Engineer: What surface does this minibinder cover? The target is a helix-turn-helix protein from Pseudonocardiaceae.

Target sequence: MIGNCQSLLGAPYPGRVSDDPRPPRRAASPVELEALGSAVRLRIIRLTYQRPLTNKEIAERLDKDPATTLHHVRKLVTAGFLEPQPARRGNRGAKEIPYVSTGLSWSLRYDNEERVDLTEAMLQAYLAEVAGTDLGELHQTRLVVQVDEDDKSEFMRRLGSLLDEYQNRPLKAGAERTAIYVAWYPGE

Starting binder: GEEMIKEMQNIVDSFDISKKSKEKTHTAVDIVRLTVKAGEEKGKKDLTIAFLALDVAAYFNFKRAKKKGDKKEYENLKKLKKVLIDILKANS

Analyst: Mostly the target's helical stretch from Val116 to Ala131, plus a loop carrying Asp63 and Lys64. The binder's second and third helices lie across it. Every structure and change in binding here is a prediction, not a measurement.

Engineer: What do Lys24Tyr and Ile31Trp do to the binder?

Analyst: The modelled interface deteriorates sharply, and no reliable bound arrangement emerges. Binder Lys24 normally hydrogen-bonds to the backbone of target Gly37, while Ile31 nestles against the target's Gln124, Leu127 and Ala128. Tyrosine may miss that bond, or tryptophan may be too bulky.

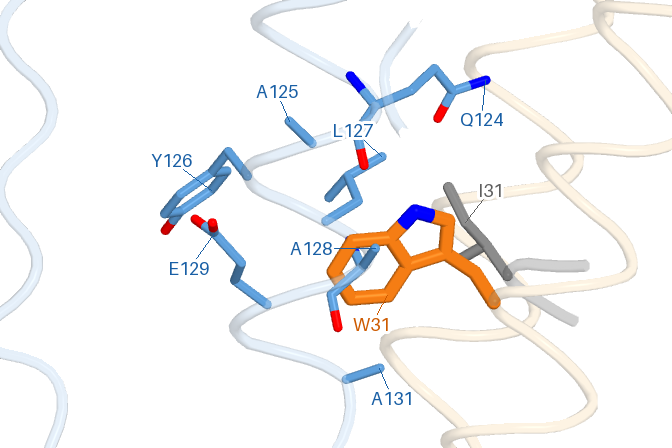
Ile31Trp laid onto the parent's pose near target Gln124, Leu127 and Ala128, with the old side chain gray, the new one orange and target residues blue. These views use one predicted model apiece and draw its polar contacts as dashes; only those that persist from model to model count as bonds in the text.

Engineer: And Ala53Glu with Phe60Leu?

Analyst: The modelled interface deteriorates greatly, leaving the binder's placement uncertain. In the parent sequence, Ala53 makes a backbone hydrogen bond with target Gln124, and Phe60 covers the target's Val116, Thr119, Glu120 and Leu123. Glutamate could crowd a close approach, and leucine offers less surface than the ring.

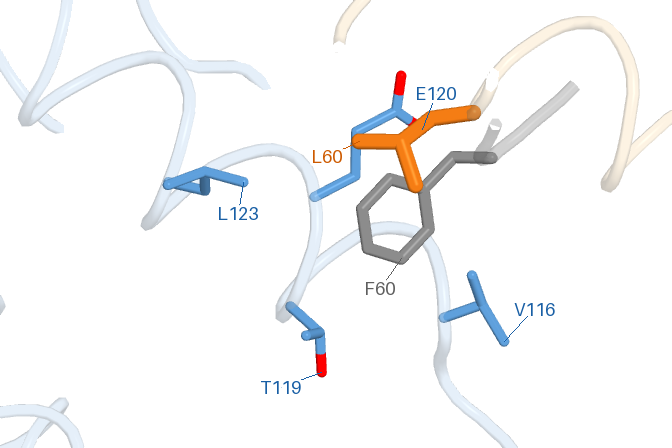
Phe60Leu beside target Val116, Thr119, Glu120 and Leu123.

Engineer: How about Ile49Phe and Lys66Glu?

Analyst: Here the modelled interface deteriorates. Binder Phe49 keeps isoleucine's contacts with target Leu127 and Val130 but trades Ala131 for Leu135. Target Gln124 shifts from the binder's Ala53 and Val56 to its Lys24 and Thr27, suggesting the larger ring nudges the helices. Binder position 66 has no lasting contact either way.

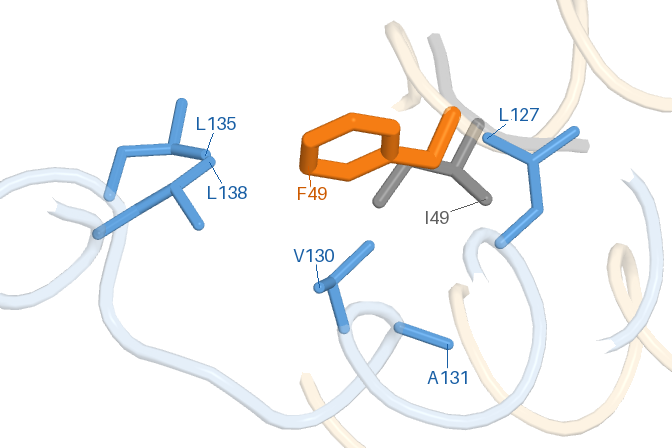
Ile49Phe near target Leu127, Val130, Ala131 and Leu135.

Engineer: What about Ile31Glu with Ile49Pro?

Analyst: A large deterioration of the modelled interface follows, with no dependable docking. Both binder isoleucines rest on target Leu127. Glutamate brings charge to a largely nonpolar patch and proline can disrupt a helix, so either could be responsible.

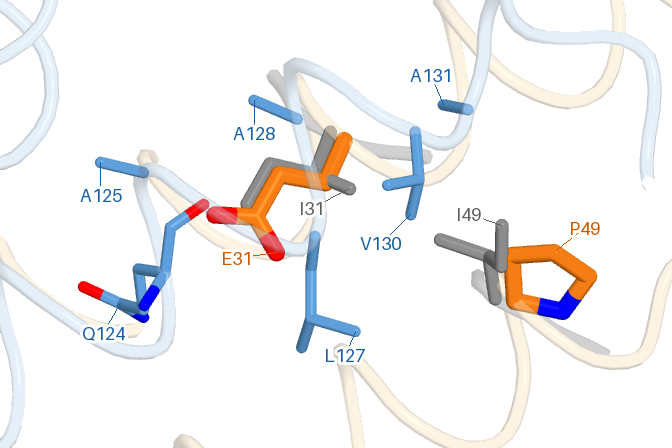
Ile31Glu and Ile49Pro around target Leu127, Ala128, Val130 and Ala131.

Engineer: Ile31Tyr and Asp46Glu?

Analyst: Again the modelled interface deteriorates severely, without a settled placement. Binder Asp46, in a loop, only grazes target Leu135, so suspicion falls on replacing the compact Ile31 beside target Ala128, though neither edit appears alone.

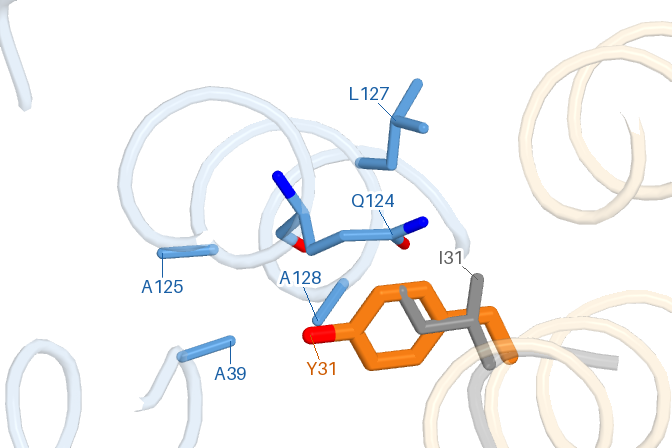
Ile31Tyr near target Gln124, Leu127 and Ala128.

Engineer: What comes of Leu52Phe with Phe60His?

Analyst: The modelled interface deteriorates. Binder position 52 still only brushes target Leu127. The smaller, more polar His60 keeps target Glu120 but loses Val116, Thr119 and Leu123, which probably costs nonpolar burial. Binder Arg64 also loses its salt bridge to target Asp117.

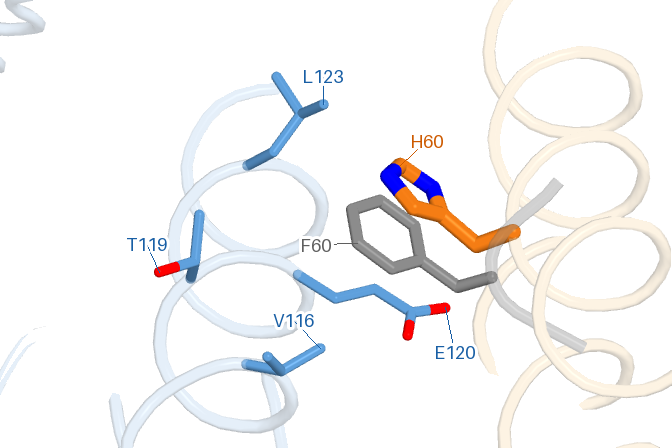
Phe60His beside target Val116, Thr119, Glu120 and Leu123.

Engineer: And Lys20Tyr with Phe60Arg?

Analyst: The modelled interface deteriorates heavily, and the binder finds no convincing position. Tyrosine cannot reproduce the salt bridge from binder Lys20 to target Asp117. Arginine might pair with target Glu120, but seems a poor cover for the neighbouring hydrophobic residues.

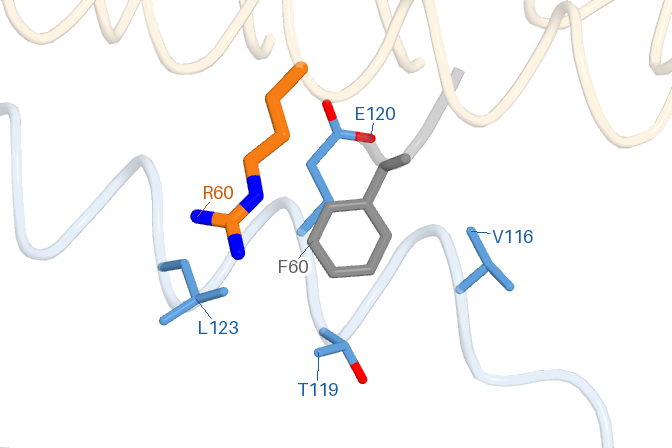
Phe60Arg laid onto the parent's pose near target Val116, Thr119, Glu120 and Leu123.

Engineer: Suppose Ile49Phe comes with Arg33Lys?

Analyst: Then the modelled interface deteriorates so far that no trustworthy complex forms. Binder Arg33 engages target Asp63 through a salt bridge and a bond to its backbone. Lysine keeps the charge but lacks arginine's broad hydrogen-bonding head. The earlier Ile49Phe variant still docks, which points toward Arg33Lys, although that variant also carries Lys66Glu.

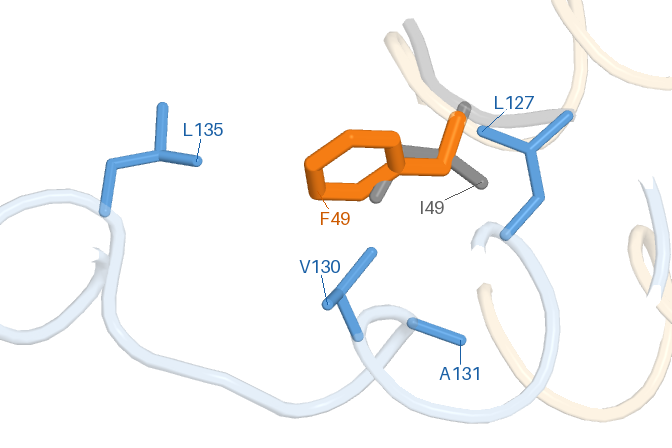
Ile49Phe beside target Leu127, Val130, Ala131 and Leu135.

Engineer: What about Leu34Met and Asp55Glu?

Analyst: The modelled interface improves, and this variant becomes the parent sequence. Binder Leu34 merely skims the target, whereas flexible, unbranched Met34 settles against its Arg43 and Ala128. Binder position 55 makes no persistent contact, though glutamate generally suits helices better than aspartate. Either edit could contribute.

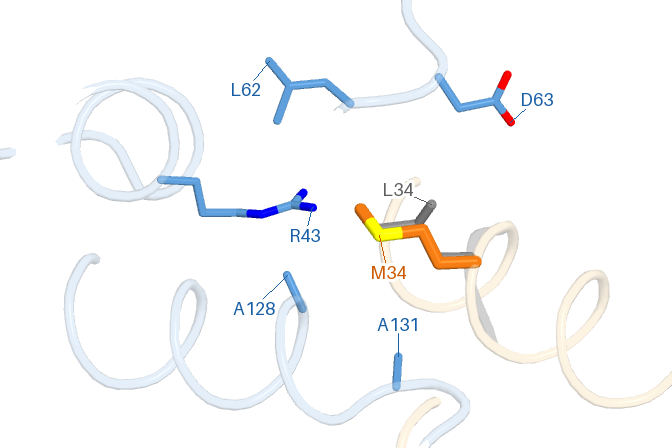
Leu34Met among target Arg43, Leu62, Asp63, Ala128 and Ala131.

Engineer: And Leu52Gln with Lys72Glu?

Analyst: With these the modelled interface improves, so both join the parent sequence. Binder Gln52 lies against target Leu127, as leucine does in the preceding parent, and position 72, in the binder's fourth helix, has no stable target contact. The contacts don't explain the gain.

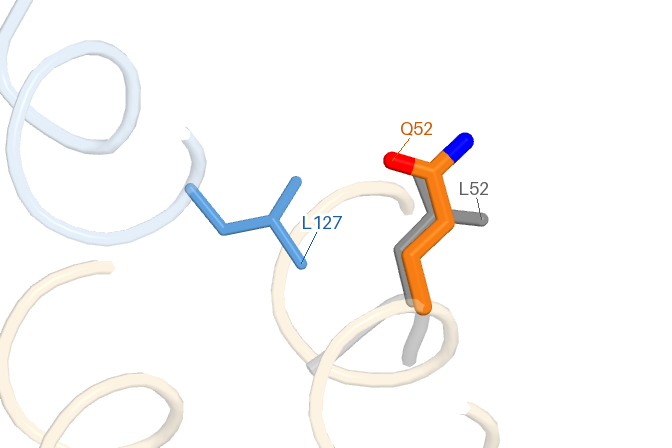
Leu52Gln beside target Leu127.

Engineer: How do Ile49Gly and Phe60Leu fare?

Analyst: The modelled interface deteriorates substantially. With no side chain, binder Gly49 gives up target Leu127, Val130 and Ala131. Binder Leu60 touches target Glu120 and Gln124 but leaves Val116, Thr119 and Leu123. Hydrophobic cover thins at both ends of the target helix, a likely cause.

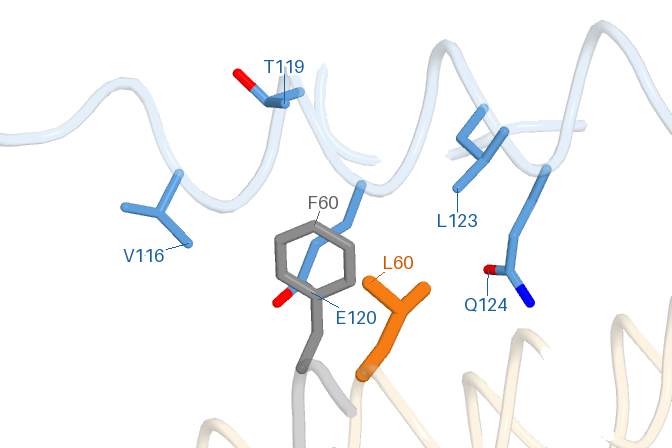
Phe60Leu near target Val116, Thr119, Glu120, Leu123 and Gln124.

Engineer: Thr27Asn and Val56His?

Analyst: The modelled interface deteriorates steeply, despite new hydrogen bonds from binder Asn27 to target Gln124 and from binder His56 to the backbone of target Glu120. Meanwhile the binder's Ile31 and Ala53 lose target Gln124, and its Gln52 loses target Leu127. The larger polar groups may displace a closer fit.

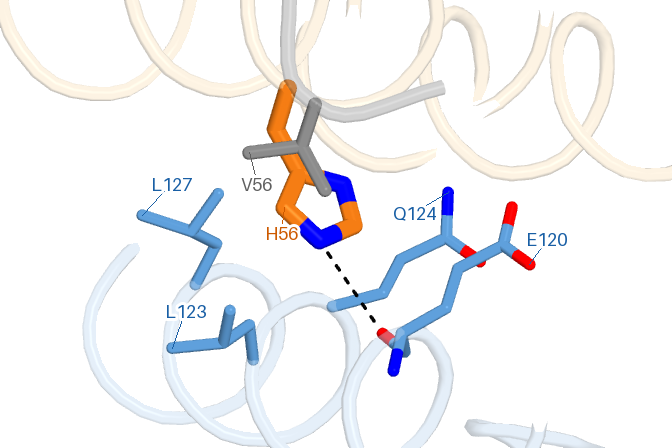
Val56His among target Glu120, Leu123, Gln124 and Leu127.

Engineer: What happens with Ile11Leu and Lys63Phe?

Analyst: The modelled interface deteriorates, for no reason evident in the contacts. Binder Phe63 leans on target Val116 just as lysine does, and position 11, in the binder's first helix, has no regular contact before or after.

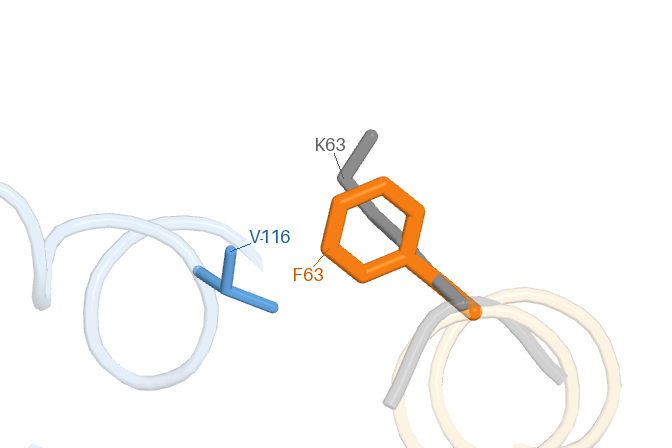
Lys63Phe beside target Val116.

Engineer: And Thr25Ile with Asn61Gln?

Analyst: This pair makes the modelled interface deteriorate. Neither original binder residue holds the target, nor does Ile25, but the longer Gln61 hydrogen-bonds to target Glu120. The binder's Ala53 and Val56 lose target Gln124, and its Lys63 loses target Val116, perhaps outweighing the new bond.

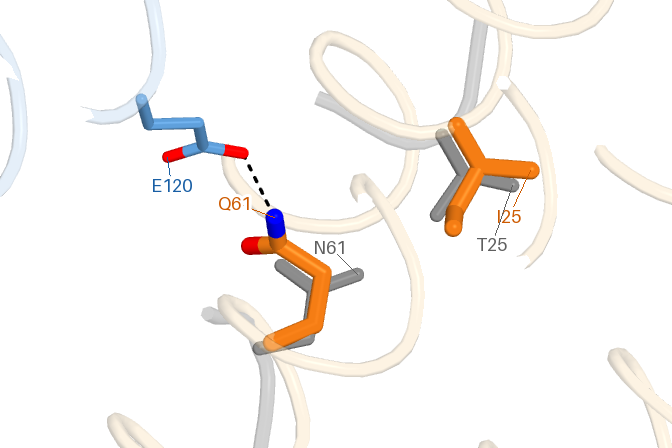
Asn61Gln and Thr25Ile, shown with target Glu120.

Engineer: What about Arg33His and Gln52Met?

Analyst: The modelled interface deteriorates. Binder Met52 keeps the contact with target Leu127, but His33 loses arginine's salt bridge and hydrogen bond to target Asp63. Histidine's shorter reach and mostly neutral ring plausibly explain that.

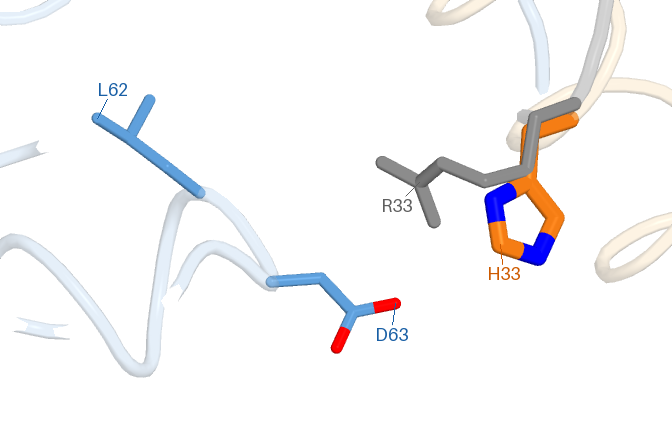
Arg33His near target Leu62 and Asp63.

Engineer: Which design comes out best?

Analyst: The one carrying Leu34Met, Asp55Glu, Leu52Gln and Lys72Glu. Its modelled interface improves greatly over the start and is confidently predicted, with binder Met34 retaining target Ala128 but not Arg43.

Final binder: GEEMIKEMQNIVDSFDISKKSKEKTHTAVDIVRMTVKAGEEKGKKDLTIAFQALEVAAYFNFKRAKKKGDKEEYENLKKLKKVLIDILKANS

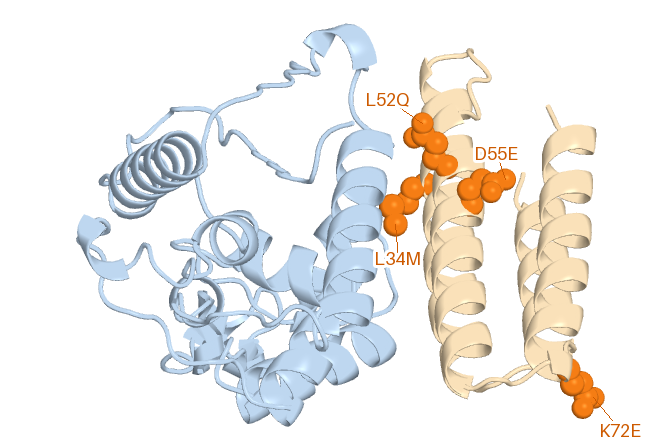
The final complex, with the target pale blue, the binder pale orange and side chains differing from the start as orange spheres.

Engineer: So what does this target want?

Analyst: Paired edits leave individual credit uncertain, but the predictions favor hydrophobic cover along the target helix. That means binder isoleucines at 31 and 49 around target Leu127, a compact valine at 56 and phenylalanine at 60 over target Leu123, and methionine at 34 by target Ala128. Binder position 53 stays small beside target Gln124, while 52 accepts glutamine.

Around that core, they favor complementary charges: binder Arg33 and Lys37 at target Asp63, binder Asp30 at target Lys64, and binder Lys20 and Arg64 at target Asp117, with Arg64 also reaching target Glu120. Binder Lys24 bonds to the backbone of target Gly37.

They disfavor rings or charge at binder position 31, ring, proline or glycine substitutions at 49, smaller or polar residues at 60, shorter ones at 33, and new hydrogen bonds that come at the expense of existing packing.